User: A histidine sits in a helix beside a strand at this site on a recombinase family protein from an unclassified Streptomyces. What does a nanobody need to bind there?

Target: MKTEELTPSGDAPRAFIYDRHATATTAILDIRLDRCRAYALSQGWDIAGVWLDLGDHALGHHRPQFHALCMAMQETHGPAICLIGDWDRLTRDRAHGAEMRDKVRLAGGHCETAEGETNRSKERASSFGSLNPAL

Starting nanobody: QVQLQESGGGLVQAGGSLRLSCAASGSISRFNMMGWYRQAPGKQREFVAISNPYSTSYAGSVKGRFTISRDNAKNTVYLQMNSLEPEDTAVYYCNVIQGATQYWGQGTQVTVSA

Predicted structure:
């Protein structure tokens, strides 16, 4: 079958999947991760890995696995995406969310949800256009 | 493919200690996430201790008593369990994530008697 070269392109975006989960039981987390994996596959993205802040690290602002994701992203060449199930997977705090999205941008990527929402340069232009992006 | 083999479980009296080992068939330096989970009879599986490149996380019920560590030269992850309590009785599983894929060991039984 492989008559044309279906090369895993170095230009294909790489997804860095992030989630947080405060309780010890993980069934719902598995479901959310499967949604992110399916979304990345549907987009043709390579998955660089999965980073999870569990327990107390899922609450408040100290997110060591989110930091590790950003460090891994900095070492990646090409387009990079911090992929989350929805914006609440970063945080429910609006100011903290803006900080986290800025950290991803500084690491060389942008955030996108498994529903297709993004914070790329279009999002910056939207702030002048008074759009109310979905949560 | 990553294969994981746990060992070190057993029967111990409350207040005792055990050290679990998880030998991996590949280099553990490439794992995004490695750690230990446990499942007691009739309960959902829960995380115990997670080691990642920049941090370590513990479930609240084991914090201060359990320590996760790794030996990259031996491709082995350890869980040192001190001050064991009967509520720690469970099958303990090693888990790793490499890229997008999760791998699980077969589990090792830990039983803590009162």
């Amino acid at each position: 079958m492989k008559t044309e070269e279906l090369t895993p392109s170095g230009d294909a975006p790489r997804a860095f999947i992030y989630d947080r989960h405060a309780t010890a039981t993980t069934a719902i987390l598995d479901i959310r991760l499967d949604r992110c994996r399916a979304y990345a596959l549907s987009q043709g993205w390579d998955i660089a890995g999965v980073w999870l802040d569990l327990g107390d690290h899922a609450l408040g602002h100290h997110r060591p696995q989110f930091h590790a994701l950003c460090m891994a992203m900095q070492e990646t060449h090409g387009p990079a995406i911090c992929l989350i199930g929805d914006w609440d997977r970063l945080t429910r705090d609006r100011a903290h969310g803006a900080e986290m999205r800025d950290k991803v941008r500084l690491a060389g990527g942008h955030c996108e949800t498994a529903e297709g929402e993004t914070n790329r340069s279009k999002e910056r232009a939207s702030s002048f256009g008074s759009l109310n992006p979905a949560l | 493919q990553v294969q994981l083999q746990e060992s070190g479980g057993g029967l111990v009296q409350a207040g005792g200690s055990l050290r679990l080992s998880c030998a991996a068939s590949g280099s553990i330096s490439r794992f995004n996430m490695m750690g230990w989970y446990r499942q007691a009879p009739g309960k959902q599986r829960e995380f115990v201790a997670i080691s990642n490149p920049y941090s370590t996380s513990y479930a609240g019920s084991v914090k201060g008593r359990f320590t996760i560590s790794r030996d990259n030269a031996k491709n082995t992850v350890y869980l040192q369990m001190n001050s064991l309590e009967p509520e720690d009785t469970a099958v303990y599983y090693c888990n790793v994530i490499q890229g997008a894929t999760q791998y699980w060991g077969q589990g090792t039984q830990v039983t803590v008697s009162a």

Model: The structures and outcomes here all come from computation, so they are plausible but untested. Numbering runs sequentially along each chain, without an antibody scheme. Every edit is to the binder and is compared with the working design, the best so far.

User: Take N32L and N52R. In CDR1, N32 grazes the target's G49, V50 and W51; in CDR2, N52 hydrogen-bonds to its Q65. Is this variant worth synthesizing for tighter binding?

Model: No, it is predicted to bind worse, with no reliable pose. Arginine may be too long for the space beside Q65, though either edit could be responsible.

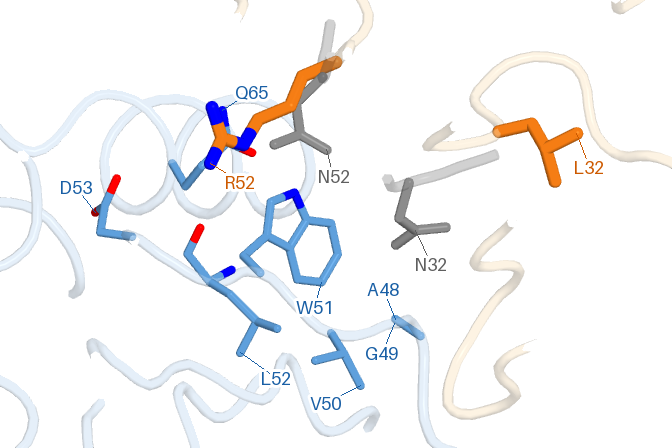
N52R and N32L overlaid on the earlier pose near target G49–D53 and Q65, with old side chains gray, new ones orange and target residues blue. Throughout, dashed lines are the polar contacts of just the one model drawn; only those that persist from model to model count as bonds in the text.

User: Characterise S57G with G99H. S57 in CDR2 hydrogen-bonds to the target's H57, and G99 in CDR3 brushes its A48, G49 and V50.

Model: Unfavourable: predicted binding suffers and the placement is uncertain. Glycine removes the bonding hydroxyl, while the added histidine may crowd the target's strand.

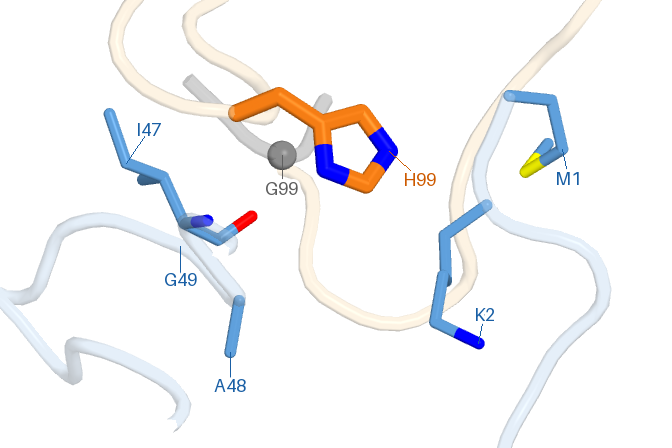
G99H near target I47, A48 and G49.

User: Would Y54F with T101D bind better or worse? Y54 in CDR2 rests on the target's A68 and M71; T101 in CDR3 has no lasting contact.

Model: Better, by prediction, and this becomes the working design. F54 keeps both contacts, and D101 makes no steady ones. That nonpolar patch may prefer a ring without a hydroxyl, but the edits are not separated.

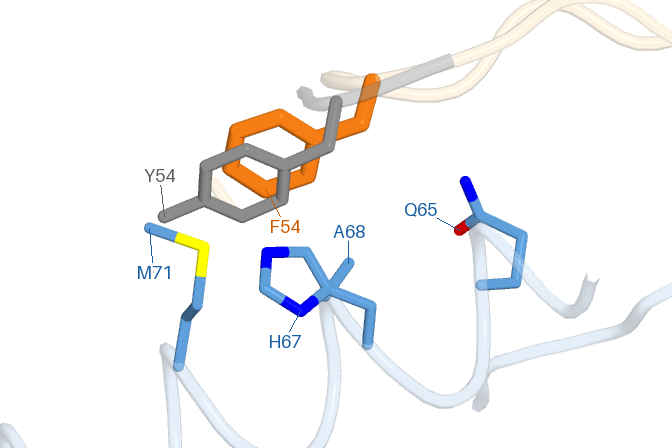
Y54F beside target A68 and M71.

User: Is F31P with I50D worth making? F31 in CDR1 lies against the target's W51 and A72, and I50 in CDR2 against its L54.

Model: No, expect much weaker binding, with no dependable pose. A charge against leucine is probably costly, and proline may distort CDR1.

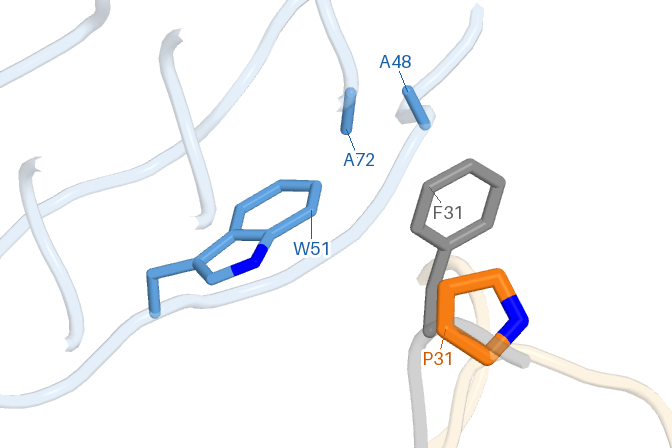
F31P overlaid on the earlier pose near target W51 and A72.

User: What is the effect of N52S with I97A? N52 touches and hydrogen-bonds to the target's Q65, while I97 in CDR3 meets its V50.

Model: Strongly unfavourable in the prediction, which settles on no clear arrangement. Both side chains shrink and may no longer reach their partners.

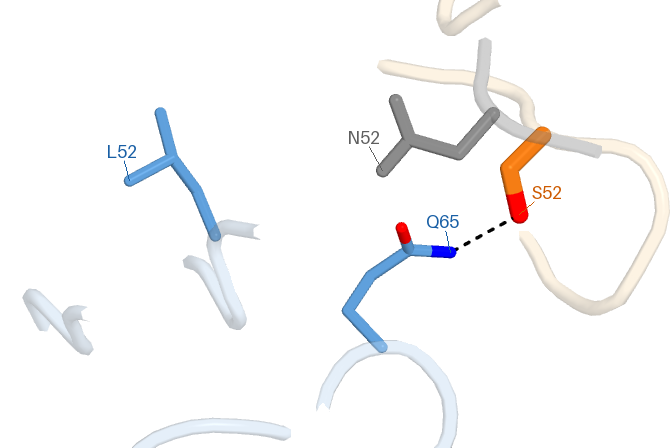
N52S near target L52 and Q65.

User: How does S57D compare? The serine touches the target's L54 and hydrogen-bonds to its H57.

Model: It is predicted to bind better and is carried forward. Aspartate keeps those interactions and also nestles against H57, although binder Q44 loses target T25 and binder N52 loses its hydrogen bond to Q65. A carboxylate may be a stronger partner for the histidine, especially if that ring is protonated.

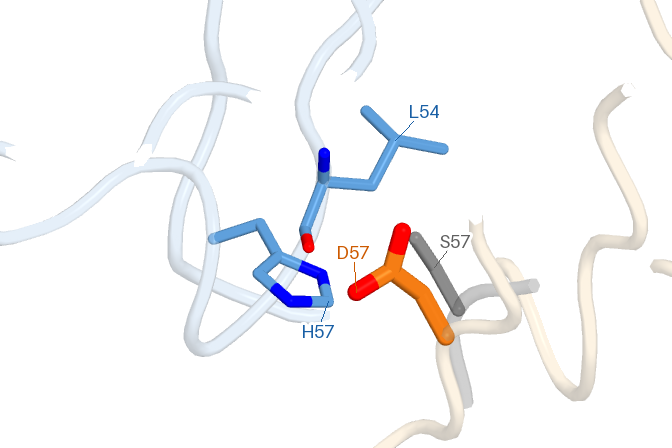
S57D beside target L54 and H57.

User: Should I synthesize S55A with Q102M? S55 in CDR2 touches the target's P64 and hydrogen-bonds to its Q65; Q102 in CDR3 only skims its R37.

Model: No, predicted binding falls sharply and no convincing pose emerges. Alanine lacks the hydroxyl to bond with Q65, a plausible cause, though the methionine may contribute.

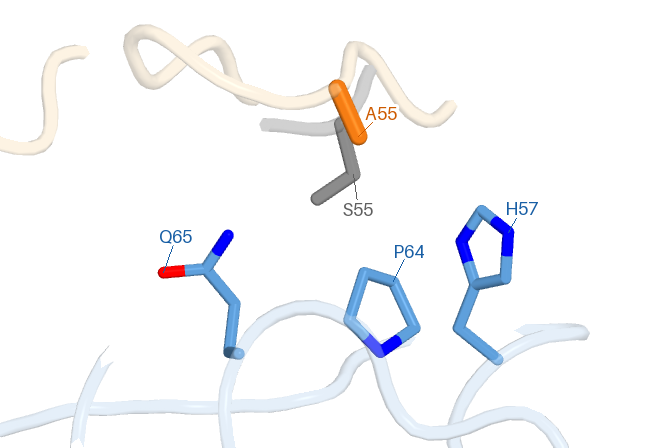
S55A overlaid on the earlier pose near target P64 and Q65.

User: Characterise M33L with S55A. M33 in CDR1 leans on the target's L52, and S55 meets its P64 and Q65.

Model: Very unfavourable for modelled binding, with the placement unresolved. Two variants now point to the serine's hydroxyl, but neither isolates it, and branched leucine may fit less well than flexible methionine.

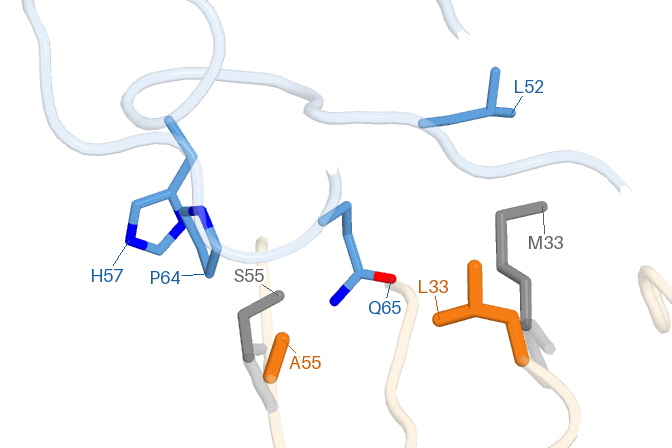
M33L and S55A overlaid on the earlier pose near target L52, P64 and Q65.

User: Better or worse with P53N and F54L? In CDR2, P53 has no stable contact, and F54 covers the target's A68 and M71.

Model: Far worse, as predicted, and without a trustworthy pose. Leucine may cover less of the helix, while losing proline could loosen the loop.

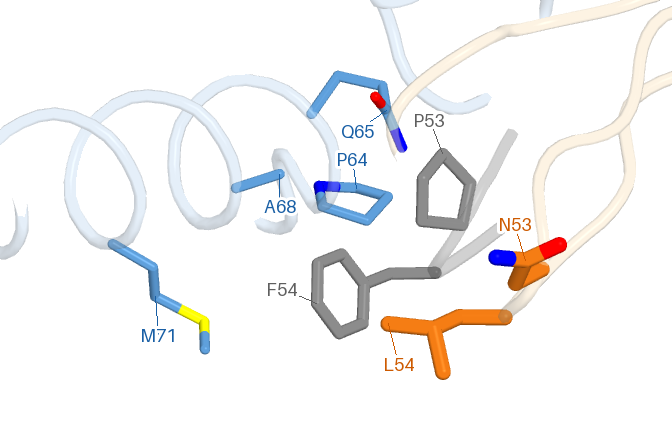
P53N and F54L overlaid on the earlier pose near target Q65, A68 and M71.

User: Is F31N with I97W worth making? F31 has no steady contact in the current working design, and I97 touches the target's V50.

Model: Yes, it is predicted to bind better and becomes the working design. W97 spans the target's L33, V50 and L52, while N31 has no steady partner. Binder D57 gains a hydrogen bond to target L54's backbone and binder A100 settles against R37, though binder R45 loses a salt bridge to D30. The indole probably fills the hydrophobic patch more fully, but F31N may also contribute.

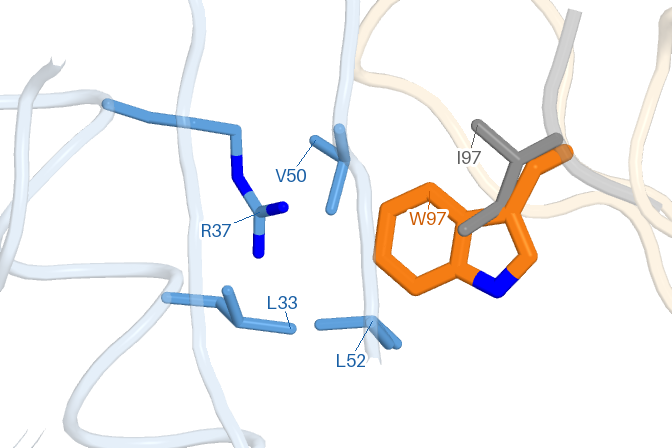
I97W among target L33, R37, V50 and L52.

User: What does D57L do? D57 hydrogen-bonds to the target's H57 and L54 backbone, touches L54, and lies near the like-charged D53.

Model: Predicted binding suffers greatly. The nanobody adopts a different pose, with L57 against the target's A38 and S42. Losing both hydrogen bonds probably outweighs any relief of charge repulsion.

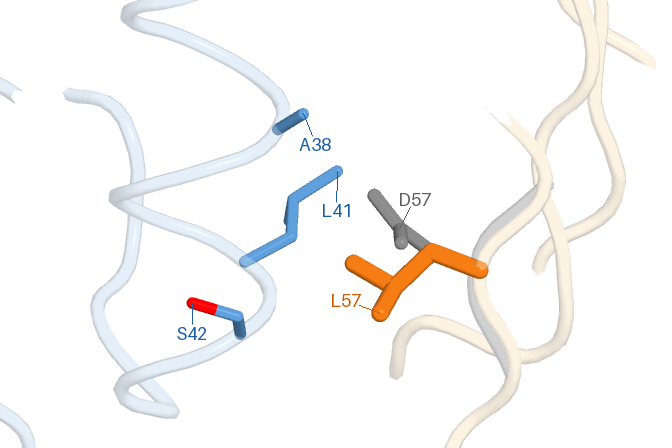
D57L near target A38, L41 and S42, with the old binder overlaid on the new pose.

User: Would M33V with F54L bind better or worse? M33 contacts the target's L52, and F54 its A68 and M71.

Model: Much worse, in the model. V33 has no steady contact, and the binder's new leucine keeps only A68. Both replacements seem too small to bridge the gaps.

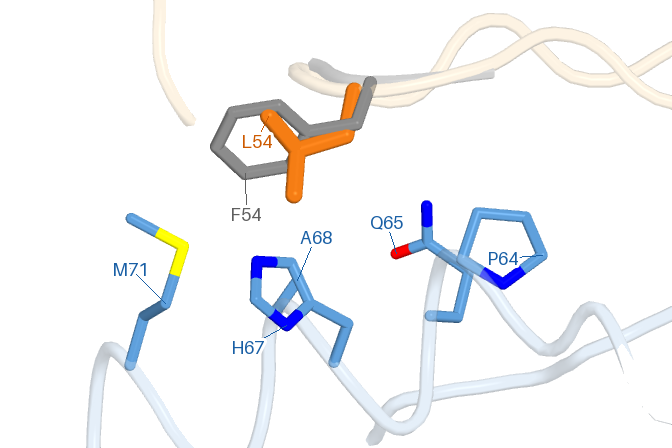
F54L near target A68 and M71.

User: Does W97I with A100V merit synthesis? W97 covers the target's L33, V50 and L52. A100 in CDR3 touches its R37 and I47, with a backbone hydrogen bond to R37.

Model: No, binding is expected to be far weaker, and the pose is uncertain. Isoleucine offers less surface, and valine may crowd the backbone bond.

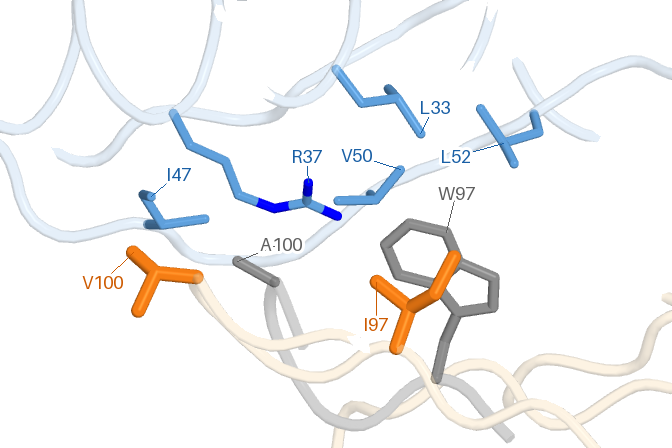
W97I and A100V near target L33, R37, I47, V50 and L52.

User: Characterise D57M, which replaces the aspartate bonded to the target's H57 and L54 backbone.

Model: Highly unfavourable, by prediction. The pose changes, putting M57 against the target's A38, L41 and S42. Like leucine, methionine presumably cannot supply the polar anchor.

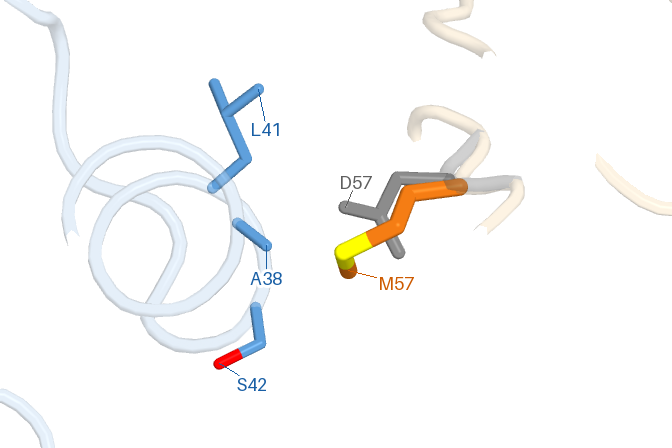
D57M near target A38, L41 and S42, with the old binder overlaid on the new pose.

User: How does N52S alone compare? N52 now simply rests against the target's Q65.

Model: Far worse in predicted binding, with no well-defined pose. This edit suffices by itself, so asparagine may provide a close fit or support CDR2's shape even without its hydrogen bond to Q65.

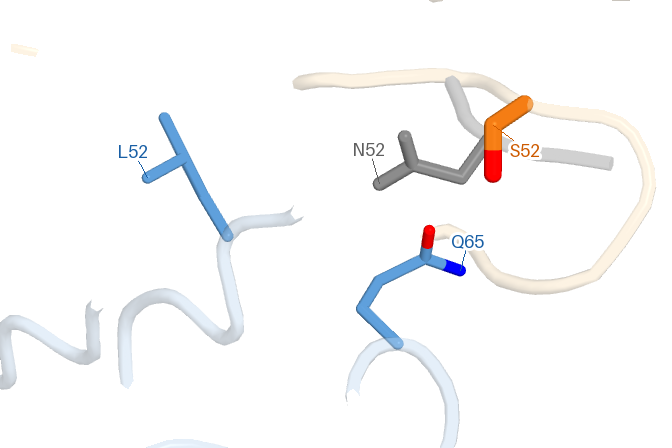
N52S overlaid on the earlier pose near target L52 and Q65.

User: Is F54L with W97I worth synthesizing? F54 sits on the target's A68 and M71, and W97 on its L33, V50 and L52.

Model: No, it probably binds much worse, and the model finds no firm placement. Removing both rings likely leaves two hydrophobic patches poorly covered, though their shares are unknown.

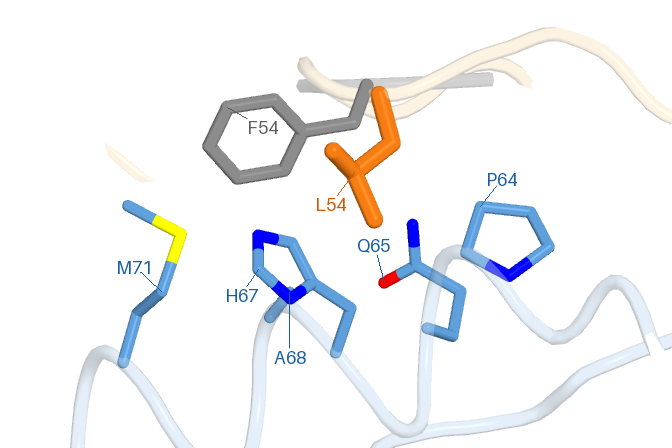
F54L overlaid on the earlier pose near target A68 and M71.

User: What is the effect of D57N? The aspartate bonds to the target's H57 and L54 backbone, close to its D53.

Model: Strongly unfavourable for computed binding. Asparagine keeps both hydrogen bonds, yet binder M33 loses target L52, and binder F47 loses contacts with A24 and T26. The local bonds do not explain the drop; the negative charge itself may matter.

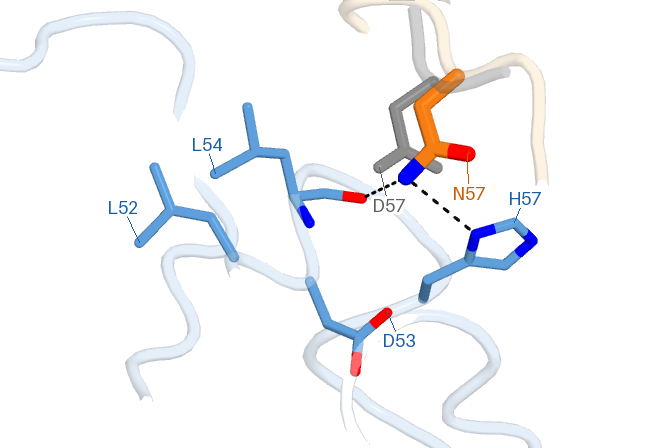
D57N beside target D53, L54 and H57.

User: Which design is best overall, and what does this target want?

Model: The best carries F31N, Y54F, S57D, I97W and T101D. It is predicted to bind far better than the start, with a confidently modelled interface.

Final nanobody: QVQLQESGGGLVQAGGSLRLSCAASGSISRNNMMGWYRQAPGKQREFVAISNPFSTDYAGSVKGRFTISRDNAKNTVYLQMNSLEPEDTAVYYCNVWQGADQYWGQGTQVTVSA

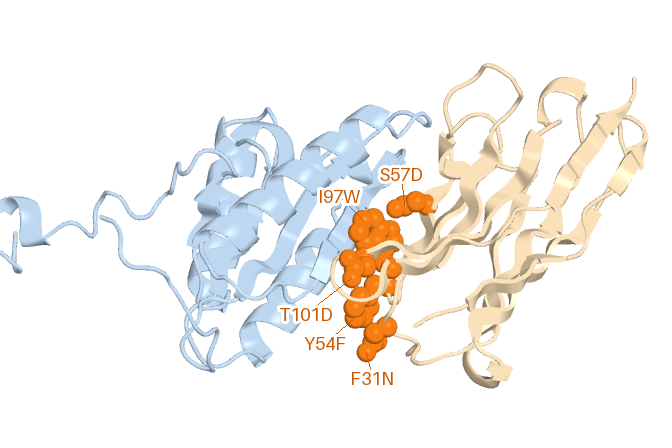
The final complex, with the target pale blue, the binder pale orange and side chains changed from the start as orange spheres.

The predictions favor aspartate at binder position 57, facing the target's H57 and L54 backbone, and asparagine at 52, beside Q65. These positions have the clearest evidence, from single edits.

Paired edits suggest tryptophan at 97 over the target's L33, V50 and L52, and phenylalanine at 54 over its A68 and M71. They also support keeping binder M33 against target L52, I50 against L54, S55 bonded to Q65, and a small A100 by R37. The framework adds untested contacts: backbone bonds from R45 and F47 to the target's T26 and A24, and a salt bridge from K63 to its D56.

The predictions argue against hydrophobic or amide side chains at 57 and serine at 52, and less directly against shrinking either aromatic anchor or putting a charge at 50.